# Designing a minibinder against Escherichia coli phosphodiesterase YfcE

Target sequence: MMKLMFASDIHGSLPATERVLELFAQSGAQWLVILGDVLNHGPRNALPEGYAPAKVAERLNEVAHKVIAVRGNCDSEVDQMLLHFPITAPWQQVLLEKQRLFLTHGHLFGPENLPALNQNDVLVYGHTHLPVAEQRGEIFHFNPGSVSIPKGGNPASYGMLDNDVLSVIALNDQSIIAQVAINP

Starting binder sequence: GEKKPVKLSMETDEAWNKWMFAMYEKIKKEIGGKEIEAKKLMLDLLGNITEEELEEAEKVAKEVAPNITLTAEYLN

Here is the predicted structure of the unmutated complex.
């Protein structure tokens, strides 16, 4: 069984990054999936607590060999030059035994512009900073929220795939915000 | 000049990314082609800026995205 951790919309927060990496090390997850908007805060967001993008890059590079990432709307060529893992792909796909995870940031493909997906595939996205873990029609939708700039009154959060359950988990106390089983 | 905490913003992602790259290139040239250092300085500038740096940032924004304003809000 594949175990994955998901982090999204980091926006240069060093405290959020350090907490994610601590949890990643403790989780036994095989891969850290980063859904974009990693280093800069972007043109319309508030500055996150502990904004330190150069240090964020250094910390993430420590686990670069375990990172799978997609490009967010705020990720630039400048950001890529600091990161030792590719962040330029607009989407990626992870093939599980019974379905795929379609990884995208959410600004190109997303809930309002779906790619061609099979029944039980999982759309994995960020961008909105809003937790989602549910089935919508034939497709599962999963958004781990933002580790640093949560919206909609939600706490900062990350995601896990473990034993075929997708969960959005509060960063500060590890309570479950949302979850869905993908192979009922 | 003195660096002050700031929030910089622009209306579109396209203008932001274009301005970011142009500022990086300008910083890189000013510090002798040191790519890694220029990238760090560019990203750090987004949170702390001098008056001189802000004037230059605004100039670059007008050059690469003339119809989009770079807005600065100083944080106390």
């Amino acid at each position: 069984m594949m175990k994955l951790m998901f982090a999204s919309d980091i926006h240069g927060s060093l405290p959020a990054t350090e907490r994610v990496l601590e949890l990643f090390a403790q989780s036994g997850a095989q891969w850290l999936v980063i859904l974009g908007d990693v280093l800069n805060h972007g043109p319309r967001n508030a500055l996150p607590e502990g904004y330190a993008p150069a240090k964020v890059a250094e910390r993430l590079n420590e686990v670069a060999h375990k990172v799978i990432a997609v490009r967010g709307n705020c990720d630039s060529e400048v950001d890529q030059m600091l990161l030792h893992f590719p962040i330029t792909a607009p989407w990626q796909q992870v093939l599980l035994e019974k379905q795929r995870l379609f990884l995208t940031h959410g600004h190109l493909f997303g809930p309002e512009n779906l790619p061609a997906l099979n029944q039980n595939d999982v759309l994995v996205y960020g961008h909105t900073h809003l937790p989602v873990a549910e089935q919508r029609g034939e497709i599962f939708h999963f958004n781990p929220g933002s580790v640093s700039i949560p919206k909609g009154g939600n706490p900062a959060s990350y995601g896990m795939l473990d034993n075929d359950v997708l969960s959005v988990i509060a960063l500060n106390d590890q309570s479950i915000i949302a979850q869905v089983a993908i192979n009922p | 000049g003195e660096k002050k905490p700031v929030k910089l913003s622009m209306e579109t992602d396209e203008a932001w990314n274009k301005w970011m790259f142009a500022m990086y290139e300008k910083i890189k040239k000013e510090i002798g082609g040191k790519e890694i250092e220029a990238k760090k300085l560019m990203l750090d500038l987004l949170g702390n800026i001098t008056e001189e740096e802000l004037e230059e940032a605004e100039k670059v924004a007008k050059e690469v995205a003339p119809n989009i304003t770079l807005t600065a809000e100083y944080l106390n």

## The site

YfcE offers a loop running from Leu39 through Tyr51, beside a helical patch where nonpolar Val78, Met81 and Leu82 adjoin acidic Glu77. The 76-residue binder meets the loop with Asp13, Trp16 and several backbone hydrogen bonds, and covers the patch with Tyr24, Lys39 and Leu43. All structures and binding changes here are computed predictions, not laboratory measurements.

## Step 1: Asn17Leu

Asn17Leu brings a predicted gain and becomes the current lead. In the binder's first helix, asparagine only grazes target Asn73, Cys74 and Ser76, whereas leucine rests against Ser76. This closer fit may help, as may new contacts elsewhere, including a backbone hydrogen bond from binder Leu46 to target His41.

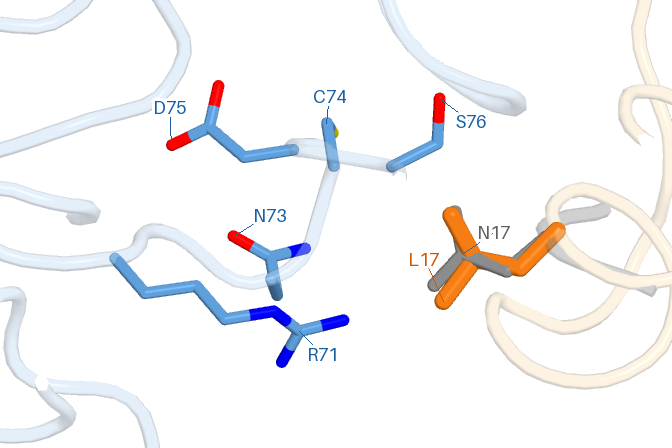
Asn17Leu, with the old side chain gray, the new one orange, and target Arg71 and Asn73 through Ser76 blue. Dashes in these pictures mark polar contacts in a single prediction; the discussion ignores those that don't recur across predictions.

## Step 2: Phe21Lys

Phe21Lys ranks slightly better and is carried forward. In the current lead, this first-helix phenylalanine merely brushes target Val78. Lysine lies along target Glu77 and forms a salt bridge with it, suggesting a small benefit from pairing opposite charges.

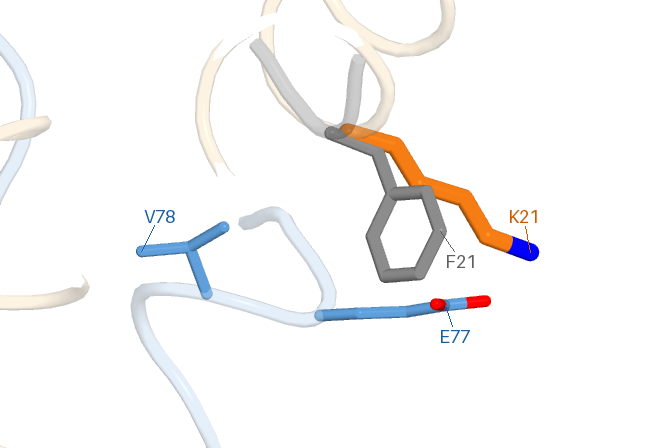
Phe21Lys beside target Glu77 and Val78.

## Step 3: Leu8Tyr

With Leu8Tyr, predicted affinity is lower, so leucine stays. On the binder's first strand, leucine skims target His41, Gly42 and Pro43, while tyrosine presses against His41. However, binder Lys40 loses its salt bridge to target Glu58, and binder Met42 leaves target Val78. Accommodating the larger ring may shift the binder.

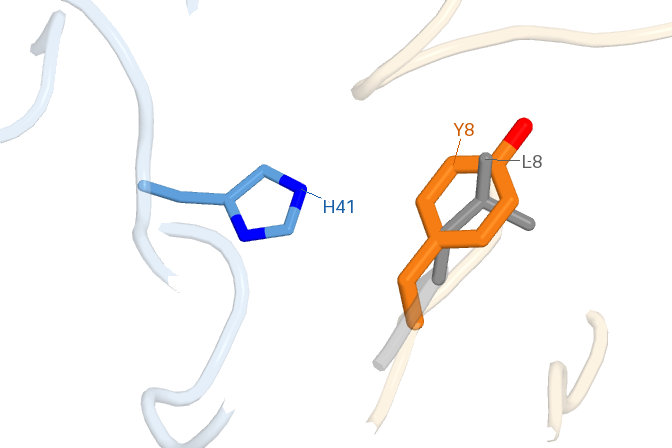
Leu8Tyr beside target His41.

## Step 4: Leu17Asn and Glu52Lys

Together, Leu17Asn and Glu52Lys cause a large predicted loss and are dropped. Asparagine gives up leucine's packing against target Ser76, and binder Met20, Lys21 and Met42 also lose packing. Position 52, in the binder's third helix, has no lasting target contact with either charge. Neither mutation can be blamed alone.

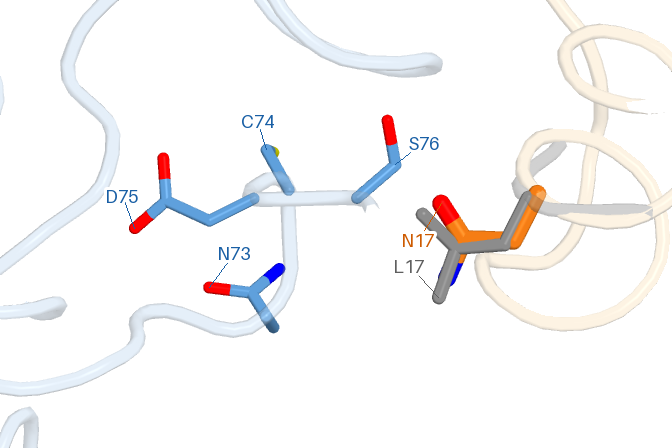
Leu17Asn near target Asn73, Cys74, Asp75 and Ser76.

## Step 5: Met10Phe

Met10Phe is predicted to weaken binding and is not kept. This binder loop residue bonds to target Pro43, backbone to backbone, with either side chain. The ring adds no contact of its own. Binder Trp16 gains packing against target Asn40, but packing against target Glu77 and Val78 is lost, so the cost may be indirect.

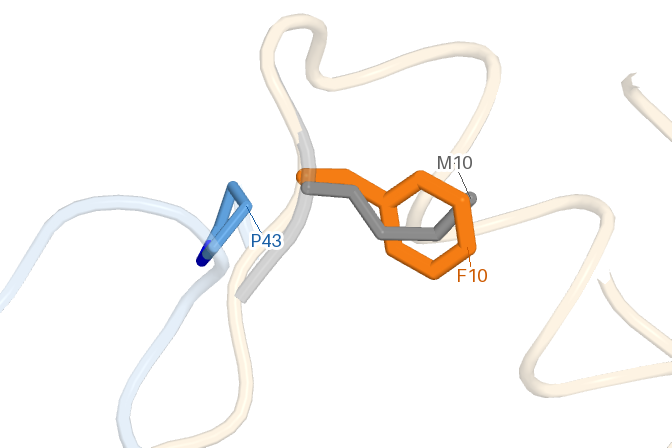
Met10Phe next to target Pro43.

## Step 6: Leu8Thr

Leu8Thr ranks far worse, leaving the current lead in place. The binder can no longer be placed reliably, so its new contacts are unknown. Leucine's light touch on target His41 through Pro43 hardly explains this. Since both tyrosine and threonine fare worse, leucine's shape and nonpolar character may help position the strand.

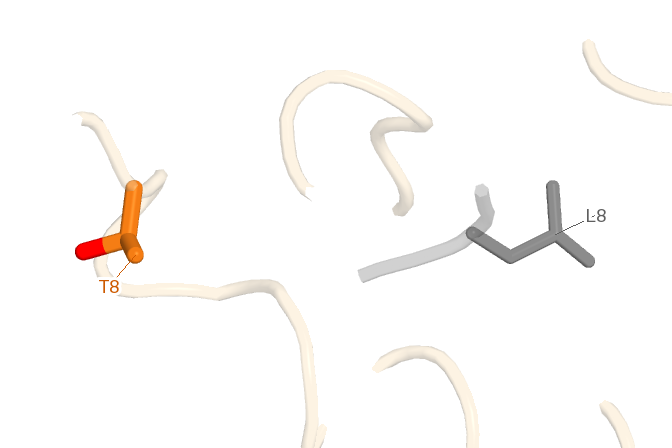
Leu8Thr, with the previous binder superposed on the new pose.

## Step 7: Ser9Ile and Leu43Val

The pair Ser9Ile and Leu43Val lowers predicted affinity and is discarded. Either residue at strand position 9 only grazes target Pro43. Leu43, in the binder's second helix, nestles among target Leu39, Asn40, Pro53, Val78 and Leu82, and makes a backbone hydrogen bond to Tyr51. Valine reaches just target Pro53, Ala54 and Leu82, without that bond. The shorter side chain probably underfills the pocket, though its effect is not isolated.

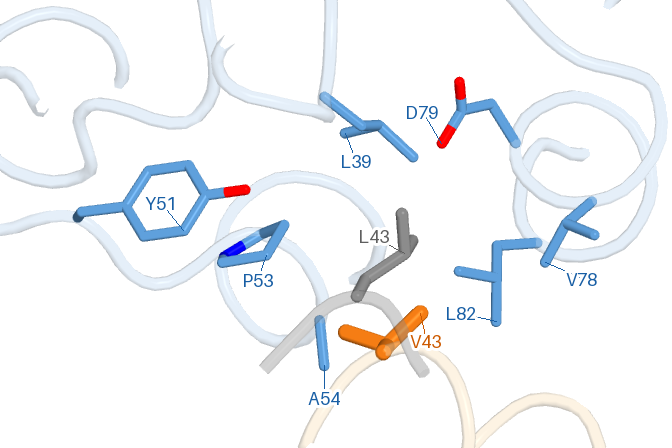
Leu43Val among target Leu39, Tyr51, Pro53, Ala54, Val78, Asp79 and Leu82.

## Step 8: Trp16Gln

A large predicted loss follows Trp16Gln, and tryptophan is retained. From the first helix, its broad ring covers target His41, Gly42 and Pro43, and it hydrogen bonds to target Asn40. Glutamine yields no dependable binding arrangement, suggesting that hydrogen bonding capacity alone cannot replace the ring.

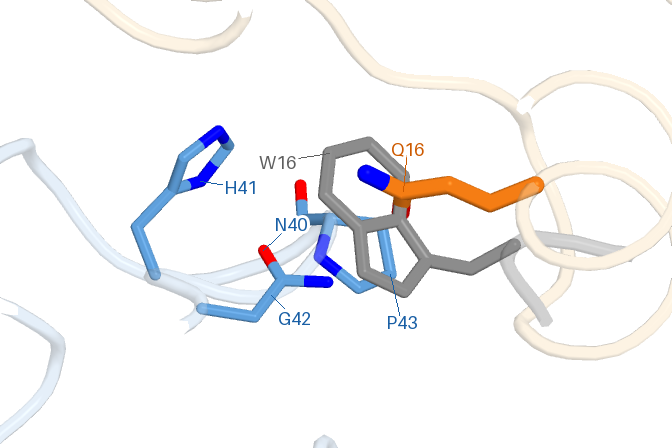
Trp16Gln with target Asn40, His41, Gly42 and Pro43.

## Step 9: Trp16Ile

Trp16Ile also ranks far worse and is rejected. The binder's placement is again uncertain. Isoleucine is nonpolar, but lacks both a flat face and a side-chain hydrogen bond donor. The target loop seems to favor tryptophan's combination of the two.

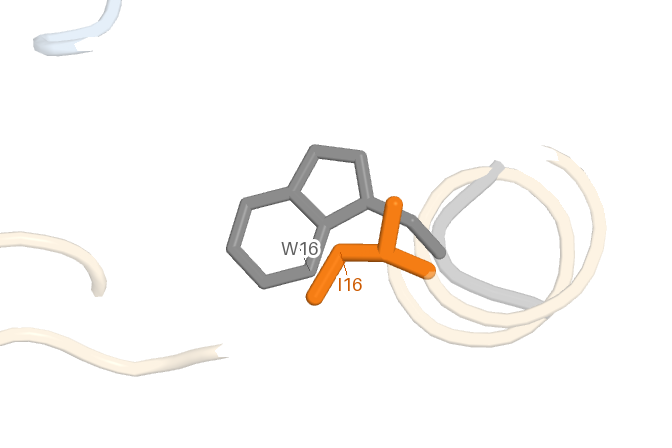
Trp16Ile, with the earlier binder overlaid on the new pose.

## Step 10: Lys39Ala and Met42Ile

Lys39Ala with Met42Ile leaves predicted affinity about the same, and the current lead stands. In the binder's second helix, alanine keeps lysine's contacts with target Met81 and Leu82 but not Val78. Isoleucine only brushes target Val78, which methionine packs against. The bond to target Pro43 and the salt bridge to target Glu58 also disappear. The mutations could be individually neutral or could offset each other.

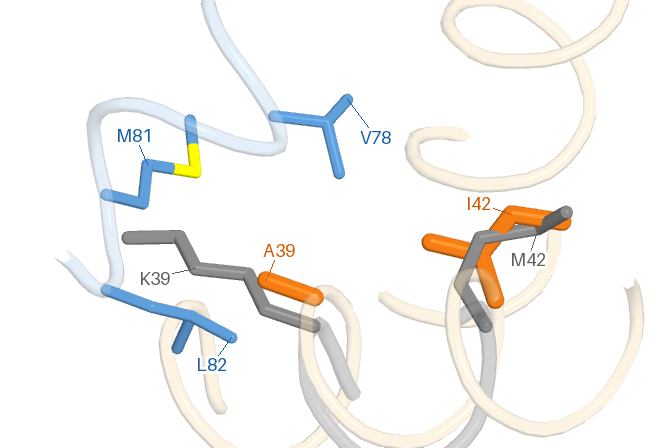
Lys39Ala and Met42Ile facing target Val78, Met81 and Leu82.

## Step 11: Leu17Asn and Lys39Ala

Combining Leu17Asn and Lys39Ala gives a large predicted gain, and this design becomes the current lead. Asn17 trades packing against target Ser76 for glancing contacts, while Ala39 keeps target Met81 and Leu82 and releases Val78. Binder Glu35 now reaches target Met81, and binder Leu8 replaces Leu46 in making a backbone hydrogen bond to target His41.

A small, helix-favoring alanine may let the helix settle against the nonpolar patch. Yet each mutation has appeared with another partner without benefit, so the gain seems to depend on context. The contacts do not explain its size.

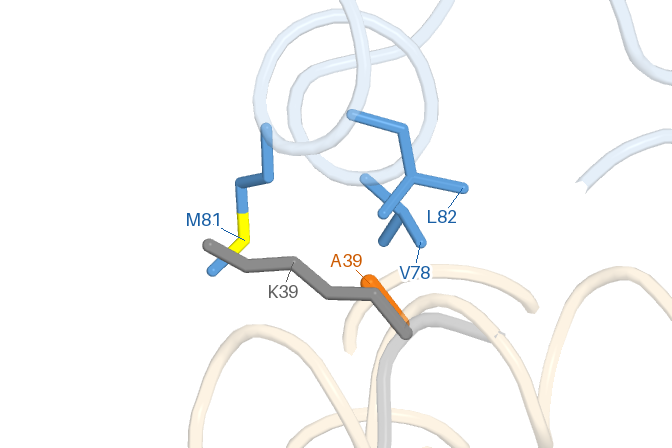
Lys39Ala facing target Val78, Met81 and Leu82.

## Step 12: Asp44Ile

Asp44Ile is predicted to weaken binding, so aspartate remains. This second-helix aspartate lightly touches target Pro53 and Ala54, and isoleucine skims only Pro53. The recently gained contacts of binder Leu8 and Glu35 vanish. Extra nonpolar surface apparently finds little to cover here.

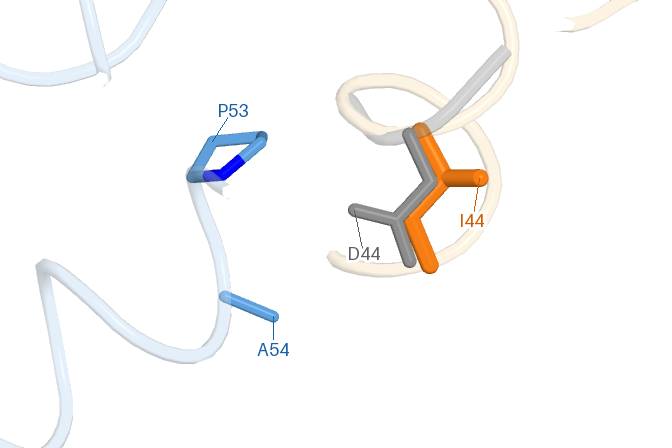
Asp44Ile near target Pro53 and Ala54.

## Step 13: Glu11Gln and Asp13Ser

Glu11Gln plus Asp13Ser ranks about level and is not adopted. Binder loop position 11 keeps its backbone hydrogen bond to target Arg44. In the first helix, serine preserves aspartate's hydrogen bond and packing with target Asn73 but loses the salt bridge to Arg44. That bridge may be dispensable, or offset by the restored one between binder Lys40 and target Glu58.

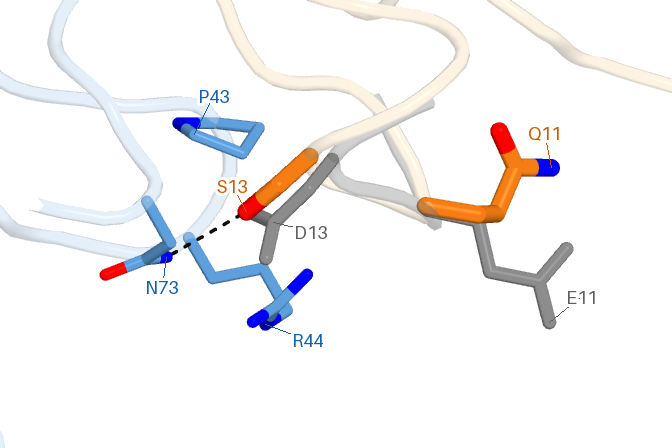
Glu11Gln and Asp13Ser with target Pro43, Arg44 and Asn73.

## Step 14: Lys21Ile

Predicted affinity is essentially unchanged by Lys21Ile, and lysine stays. Isoleucine gives up the packing and salt bridge with target Glu77, only grazing it and Val78. As in step 2, this charge pair seems to matter little, perhaps because water competes for both partners.

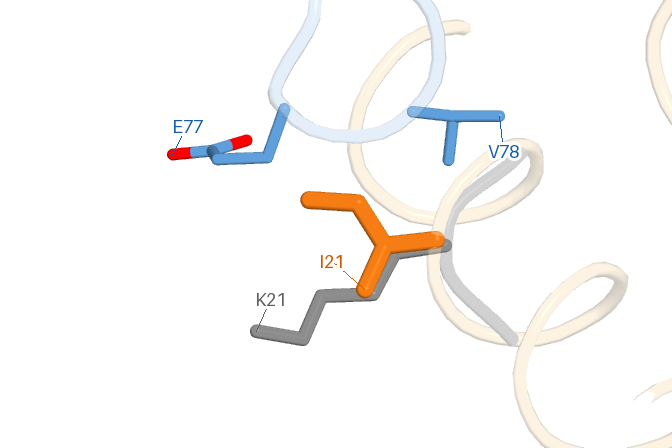
Lys21Ile beside target Glu77 and Val78.

## The resulting design

The best design comes from step 11 and ranks far better than the start, with a confidently predicted interface. Because position 17 returns to asparagine, its only net mutations are Phe21Lys and Lys39Ala.

Final binder sequence: GEKKPVKLSMETDEAWNKWMKAMYEKIKKEIGGKEIEAAKLMLDLLGNITEEELEEAEKVAKEVAPNITLTAEYLN

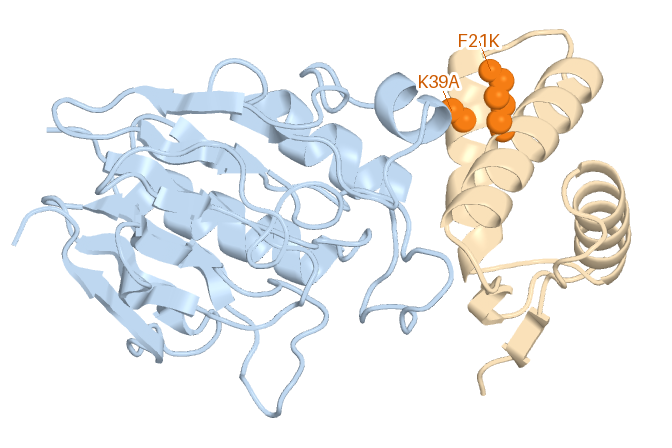
The final complex, with YfcE pale blue, the binder pale orange, and binder Lys21 and Ala39 as orange spheres.

## What YfcE wants from a binder

Along the target loop, the predictions favor tryptophan at binder position 16, leucine at 8, and backbone hydrogen bonds from positions 8, 10 and 11. Over the target's nonpolar surface, the preferred design uses binder Tyr24, Met42, Leu46 and a pocket-filling Leu43, with small Ala39 favored in combination with Asn17. Salt bridges from binder positions 13 and 21 appear secondary.

The predictions argue against glutamine or isoleucine at binder position 16, tyrosine or threonine at 8, phenylalanine at 10 and isoleucine at 44. Valine at 43 and lysine at 52 also look unfavorable, though each appears only alongside another mutation.